User: The target is a PRD domain-containing protein from Bacillaceae.

Target sequence: MKYENLLNQYKSLWQNRQLITDENTPEQVLKMTIQRELLDENAHPRVRKSLYEKFYQAIKRINESTLVAEDKEELISIHIFLMEQLRK

Starting nanobody, numbered sequentially along the chain: QVQLQESGGGLVQAGGSLRLSCAVSGSDFFVGDFGWYRQAPGKQREFVASIDIQGRTEYRDSVKGRFTISRDNAKNTVYLQMNSLKPEDTAVYYCNADILDLSRRLRRAEYWGQGTQVTVSS

Predicted complex (target, then binder):
């Protein structure tokens, strides 16, 4: 329920993204999709942007969006958490 | 409330195998890296293995080649397959995870399980 709302909010900002929705829960879909975006996995390996550039673009897009403040905070917190895990 | 629970410990003869599991339960959380640690009587807790959210692994040298860490993200569960067990592997094994708990105002914390005993007889 919370993850379904967050996933819908995320989808509203990242149009034209195909999601893996088969047997994955909304939570797993959200996590996998954000991780893929931060790693620039849809781009060819030779032209992938850095993790830090993708993170900046994601935070900026969320912050500049029309989402309510609580949804922005939650999405930003998730991005920060995943960024910290990925940069290790 | 988010909790970690280990299982799969027990008594085994040297050369045998065990598979440990650790499941994260609760509501509204994301799990990051998992780790396994162990503590033998009278010794400090020591690192055994870790697996990050990308599936990259690290091992203590003394277990490399014998132990395999893996994760099932759909179940929020980490596993430790322990083969070719030796008496010196006898310890209480603890799982650990980095968790973002969305129900606690999105707090990030390191969580620990209660431990499971592994005893390897000679």
């Amino acid at each position: 329920m919370k993850y379904e709302n967050l996933l819908n909010q995320y989808k509203s900002l990242w149009q034209n993204r195909q999601l893996i929705t088969d047997e994955n829960t909304p939570e797993q879909v959200l996590k996998m999709t954000i991780q893929r975006e931060l790693l620039d996995e849809n781009a060819h390996p030779r032209v992938r942007k850095s993790l830090y550039e993708k993170f900046y673009q994601a935070i900026k897009r969320i912050n500049e969006s029309t989402l309510v403040a609580e949804d922005k905070e939650e999405l930003i917190s998730i991005h920060i958490f995943l960024m910290e895990q990925l940069r290790k | 409330q988010v909790q970690l629970q280990e299982s799969g410990g027990g008594l085994v003869q040297a050369g045998g195998s065990l598979r440990l599991s650790c499941a994260v339960s609760g509501s509204d959380f994301f799990v990051g890296d998992f780790g396994w640690y162990r503590q033998a009587p009278g010794k400090q807790r020591e690192f055994v293995a870790s697996i990050d959210i990308q599936g990259r692994t690290e091992y203590r040298d003394s277990v490399k080649g014998r132990f395999t860490i893996s994760r099932d993200n759909a179940k929020n569960t980490v596993y430790l397959q322990m083969n070719s067990l030796k008496p010196e592997d006898t310890a209480v094994y603890y799982c650990n995870a980095d968790i973002l708990d969305l129900s606690r105002r999105l707090r990030r914390a390191e969580y620990w399980g209660q431990g499971t005993q592994v005893t390897v007889s000679s």

Expert: Every structure and binding effect here comes from computation rather than measurement.

User: What does G32M do in the nanobody's CDR1?

Expert: It is computed to be unfavorable, so the starting design remains the incumbent. G32 only grazes target F81 and Q85, and with methionine the complex has no reliable pose. There may be little room for a side chain here.

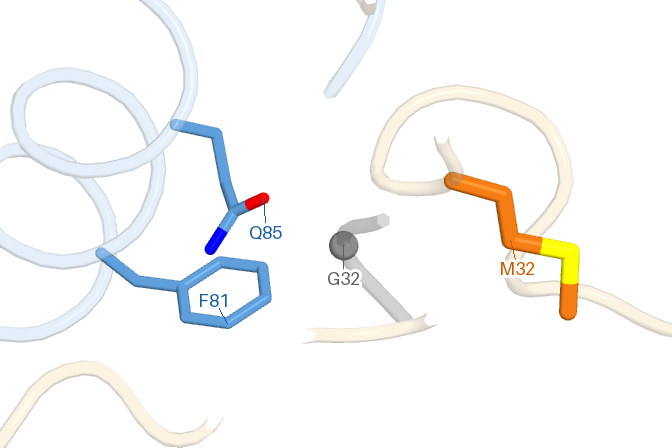
G32M near target F81 and Q85, with the old side chain gray, the new one orange and target residues blue. Here and below, any dashes link polar atoms that lie close in one sampled model; the text follows the consensus of the predictions, so the two can differ.

User: What about V31R/L100Y?

Expert: The pair is expected to hurt. In the incumbent, V31 makes a backbone hydrogen bond to target K31, while L100 in CDR3 rests against target I78 and F81. The variant cannot be placed confidently, and either swap could be responsible.

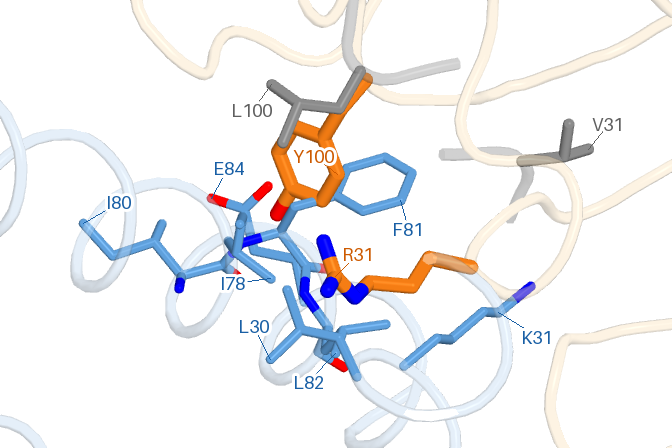
V31R/L100Y laid onto the earlier pose, near target K31, I78 and F81.

User: And I99K in CDR3?

Expert: This swap is predicted to diminish binding. I99 hardly reaches target F81, so direct contacts don't explain why the pose becomes uncertain. Perhaps a hydrophobic residue here supports the loop in a way charged lysine cannot.

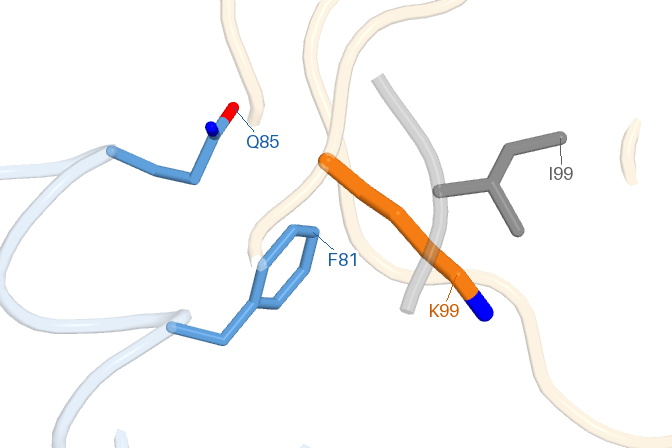
I99K laid onto the earlier pose, near target F81 and Q85.

User: How does D28F fare?

Expert: It is computed to be unfavorable. D28 in CDR1 lies against target K2, whereas the phenylalanine variant has no dependable pose. The ring may be too bulky for this spot.

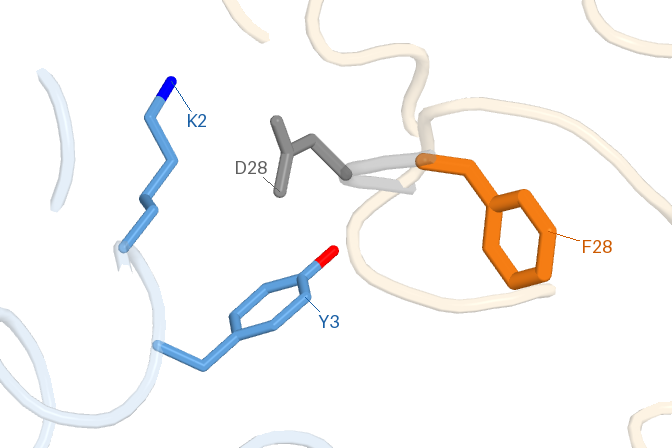
D28F laid onto the earlier pose, near target K2 and Y3.

User: What happens with I99H/L100V?

Expert: Together they are expected to hurt. Both alter the stretch of CDR3 facing target F81, which I99 brushes and L100 covers along with target I78. No clear binding mode emerges, and the two effects can't be separated here.

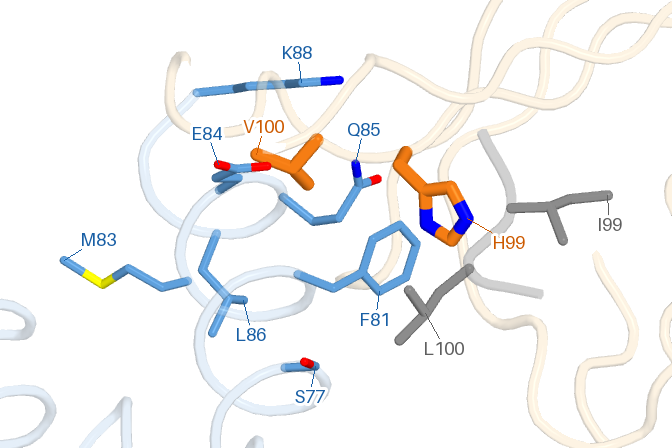
I99H/L100V laid onto the earlier pose, near target S77, F81 and Q85.

User: And D28T?

Expert: Threonine is predicted to diminish binding. The variant lacks a trustworthy pose, and the original contact with target K2 doesn't reveal why such a modest swap matters.

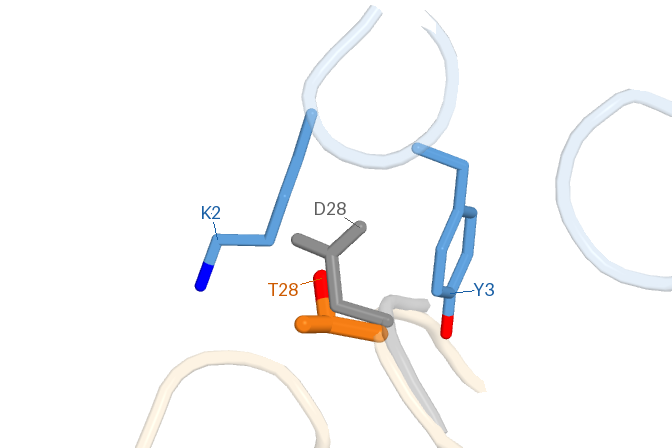
D28T laid onto the earlier pose, near target K2 and Y3.

User: What does L100V do alone?

Expert: It is computed to be unfavorable by itself, and the pose is again uncertain. Valine is just as nonpolar in character but shorter, suggesting that leucine's reach and shape matter for meeting target I78 and F81.

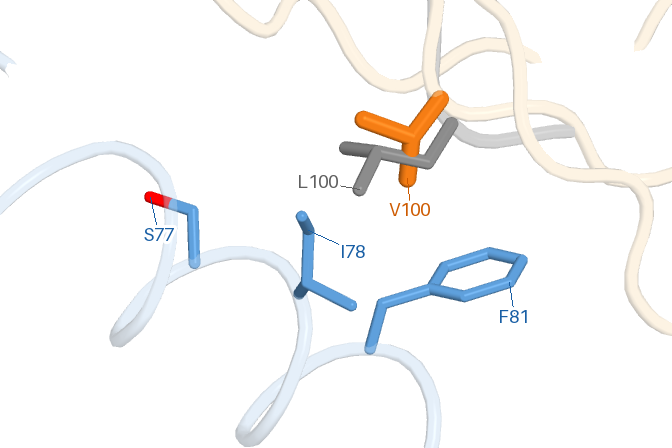
L100V beside target S77, I78 and F81.

User: How about L106P in CDR3?

Expert: It is predicted to boost binding greatly, and this variant becomes the incumbent. Proline keeps leucine's contacts with target E73 and S77 and adds E74. The binder's L100 now also reaches target S77, and its R105 forms a salt bridge with target E73. Because proline restricts the backbone, it may hold the loop in a shape that suits this helix.

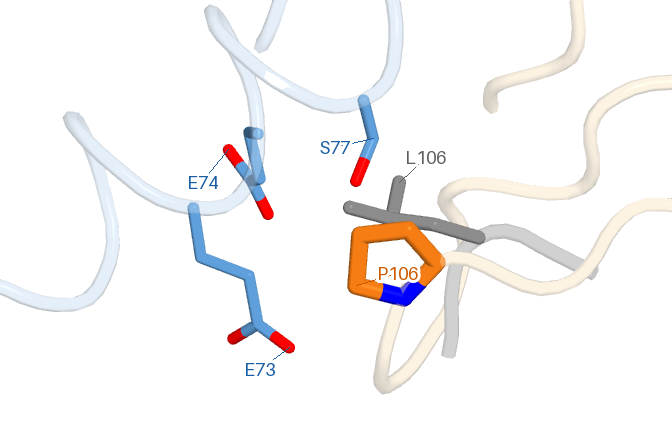
L106P beside target E73, E74 and S77.

User: What comes of L100F/P106T?

Expert: A large loss of binding is predicted. The incumbent's L100 covers target S77, I78 and F81, and its P106 covers E73, E74 and S77; the variant finds no convincing pose. Giving up proline's rigidity plausibly contributes, though phenylalanine may share the blame.

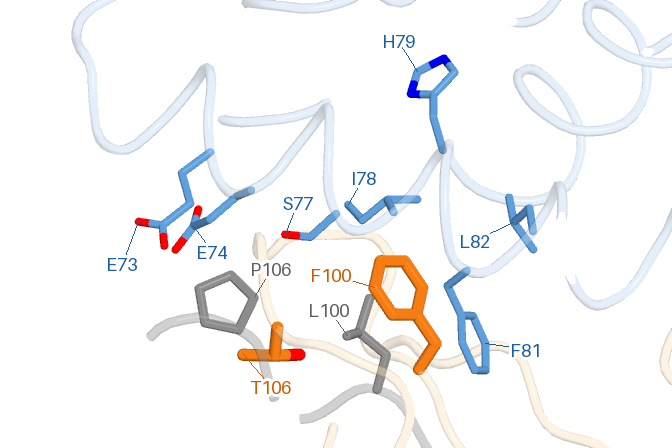
L100F/P106T laid onto the earlier pose, near target E73, E74, S77, I78 and F81.

User: And Q54G/I99T?

Expert: This pair is expected to hurt badly. Q54 in CDR2 leans on target L86, but glycine loses that contact and only skims target Q35. T99 grazes target F81 much as isoleucine does. The lost packing is the visible change, although a polar residue at 99 could also be costly.

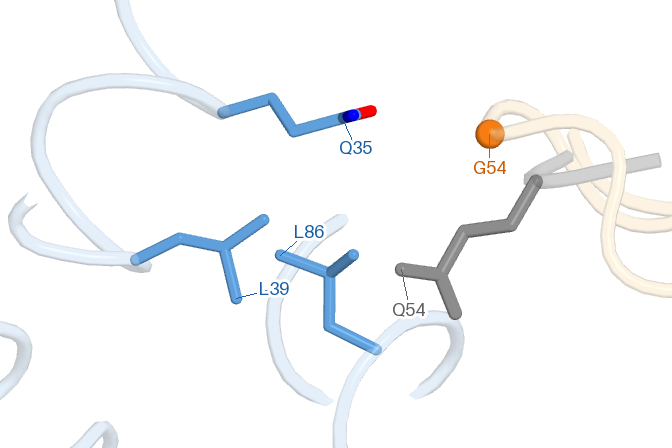
Q54G beside target Q35, L39 and L86.

User: What about F30G/R56Q?

Expert: The combination is computed to be strongly unfavorable, with no reliable pose. F30 in CDR1 nestles among target Y3, E27, L30, K31, I78 and F81, whereas R56 in CDR2 scarcely meets target K88. Emptying that largely hydrophobic pocket is the likelier cause, though it isn't isolated.

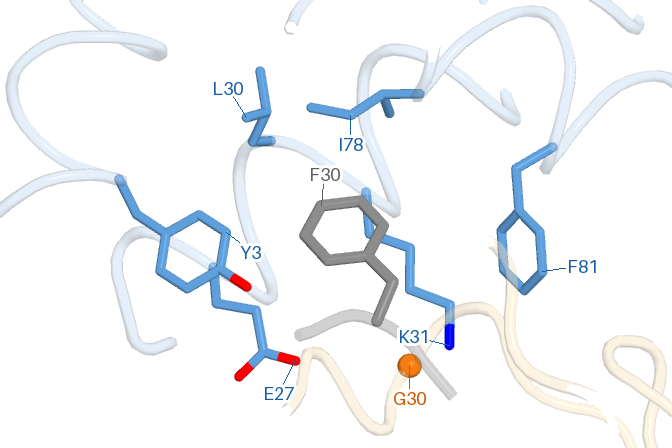
F30G laid onto the earlier pose, among target Y3, E27, L30, K31, I78 and F81.

User: How does F29Y compare?

Expert: It is computed to be about neutral, and the incumbent stays. Both residues hydrogen-bond to target Y3 through the backbone, which may be why an added side-chain hydroxyl matters little.

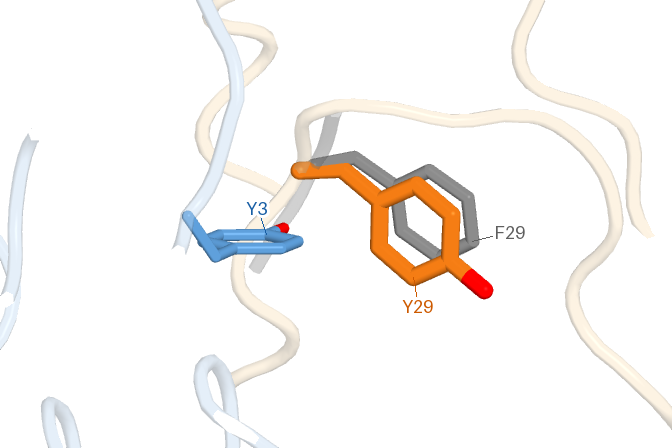
F29Y beside target Y3.

User: What is the effect of F30R/I99K?

Expert: It is predicted to diminish binding sharply, leaving the pose unresolved. Arginine would replace the ring at 30 with a positive charge beside target L30, I78 and the like-charged K31, probably a poor match. However, I99K, near target F81, is already unfavorable alone in the starting design.

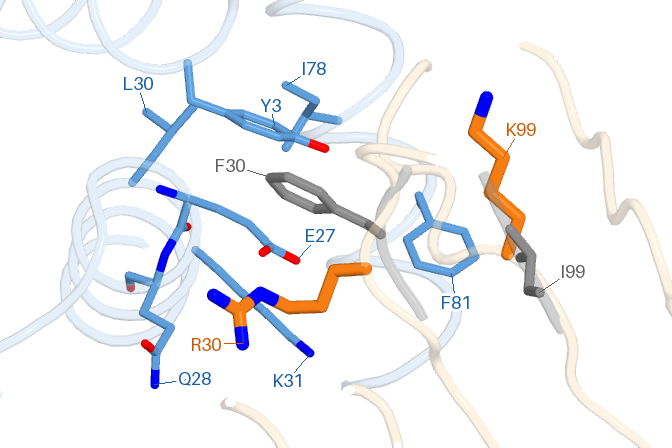
F30R/I99K laid onto the earlier pose, near target Y3, L30, K31, I78 and F81.

User: And L100F/R108Q?

Expert: These swaps are expected to hurt. F100 retains leucine's contacts with target S77, I78 and F81. Q108 still lies on F81 but lacks arginine's salt bridge to target E84. Elsewhere, the binder's F29 and L102 lose backbone hydrogen bonds to target Y3 and K2, respectively. Its D28 shifts from K2 to Y3, D98 gains a salt bridge with target K88, and L102 reaches target E74. Those gains apparently fall short, with neither swap singled out.

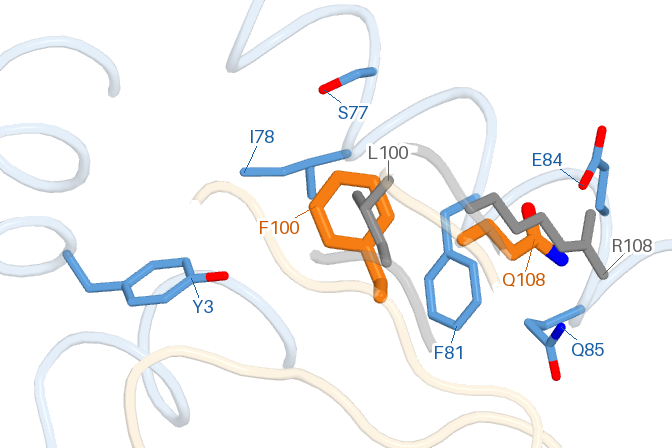
L100F/R108Q beside target S77, I78, F81 and E84.

User: What does G32P do?

Expert: It is computed to be very unfavorable. Glycine's light touch on target F81 and Q85 gives way to an uncertain pose. Since methionine also fares poorly, this position may need glycine's small size or backbone freedom.

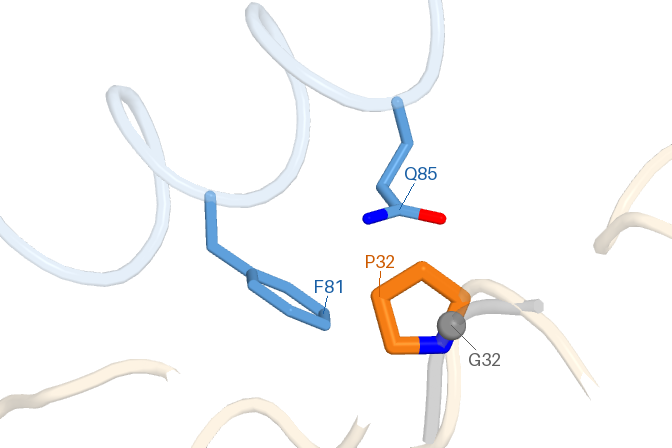
G32P laid onto the earlier pose, near target F81 and Q85.

User: How about I53H in CDR2?

Expert: Histidine is expected to hurt considerably. I53 fits against target Q85 and L86, and the variant can't be positioned with confidence. A flat, polar ring probably suits that leucine less well than an aliphatic side chain does.

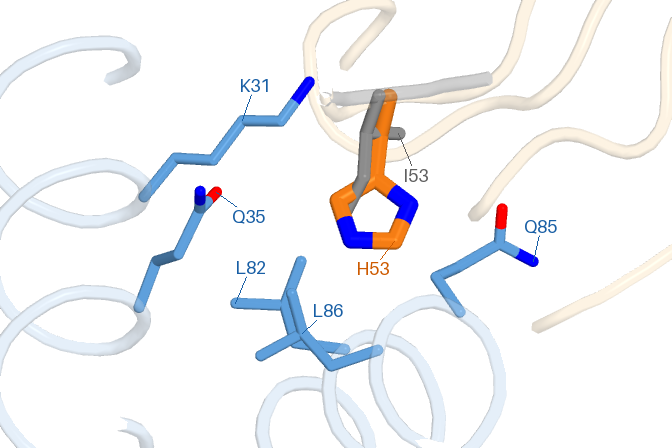
I53H laid onto the earlier pose, near target L82, Q85 and L86.

User: What happens with F30W/Q54R?

Expert: The pair is predicted to boost binding and joins L106P in the incumbent. W30 keeps most of phenylalanine's contacts, trading target E27 for hydrophobic L82. R54 holds on to target L86 and extends to L39. The backbone hydrogen bond to target K31 passes from the binder's V31 to F29, and framework R71 no longer sits close to that like-charged lysine. Fuller nonpolar packing and less repulsion could explain the gain, but neither swap can take sole credit.

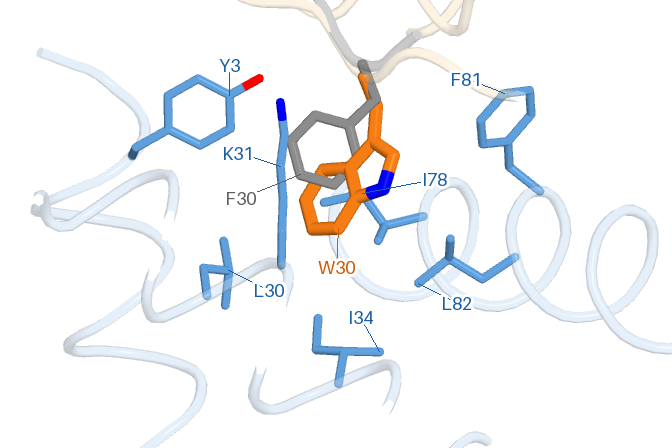
F30W among target Y3, L30, K31, I34, I78, F81 and L82.

User: And D28A/R107T?

Expert: This variant is computed to be strongly unfavorable and has no dependable pose. D28 touches target K2, while R107 in CDR3 has no consistent partner on the target, so the contacts don't account for so large a drop.

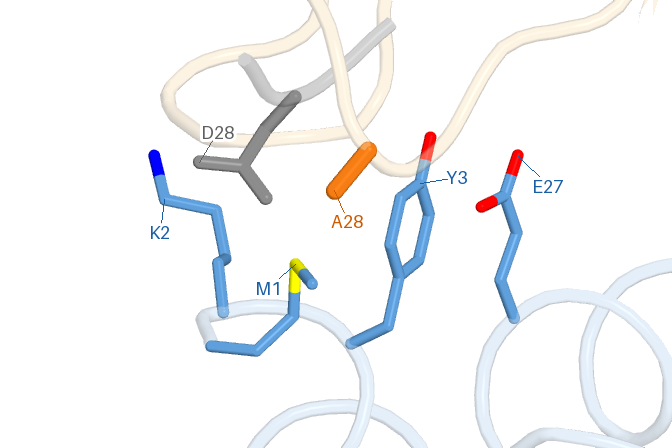
D28A laid onto the earlier pose, near target M1, K2, Y3 and E27.

User: What about D28A/I99V?

Expert: It is expected to help, and both swaps enter the incumbent. A28 rests on target Y3 as well as K2, while the binder's W30 gives up its contact with Y3. V99, still hydrophobic, only brushes target F81. Small alanine may let CDR1 settle closer, though its contribution isn't isolated. The contrast with D28A/R107T suggests that R107T is harmful, that I99V helps, or both.

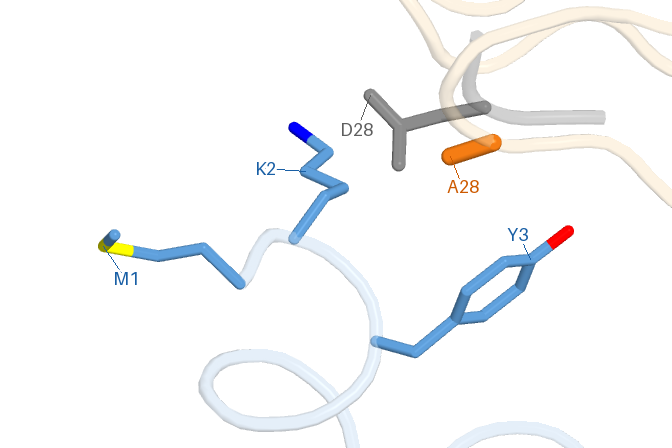
D28A beside target M1, K2 and Y3.

User: Which design is best overall?

Expert: The one carrying D28A/F30W/Q54R/I99V/L106P, which has a confidently modelled interface and is predicted to bind far better than the start.

Its sequence: QVQLQESGGGLVQAGGSLRLSCAVSGSAFWVGDFGWYRQAPGKQREFVASIDIRGRTEYRDSVKGRFTISRDNAKNTVYLQMNSLKPEDTAVYYCNADVLDLSRRPRRAEYWGQGTQVTVSS

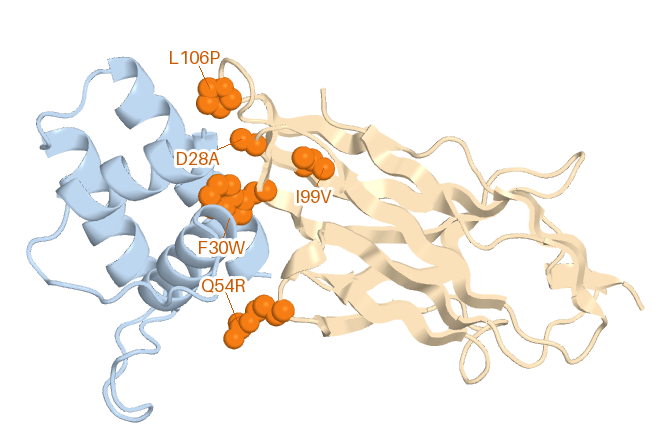
The whole final complex, with the target pale blue, the binder pale orange and side chains that differ from the start as orange spheres.

User: What does this target want from a binder?

Expert: The predictions favor a large aromatic at binder position 30, where tryptophan sits among target L30, K31, I34, I78, F81 and L82. They also favor leucine at 100 against target S77, I78 and F81, isoleucine at 53 against Q85 and L86, and a long side chain at 54 reaching L86. Proline at 106, beside target E73, E74 and S77, is the only large gain traced to a single swap.

Complementary charges surround this core: the binder's R105 pairs with target E73, R108 with E84, and D33 with K88. The binder's D33 and D98 also hydrogen-bond to target Q85, and position 29 contributes through its backbone, accepting phenylalanine or tyrosine.

The predictions favor keeping glycine at 32 and an aliphatic residue at 99, with alanine at 28 supported only alongside V99. They argue against phenylalanine or threonine at 28, lysine at 99, histidine at 53 and valine at 100. On the less direct evidence of paired swaps, they also discourage glycine or arginine at 30, aromatics at 100, and replacing P106, R107 or R108.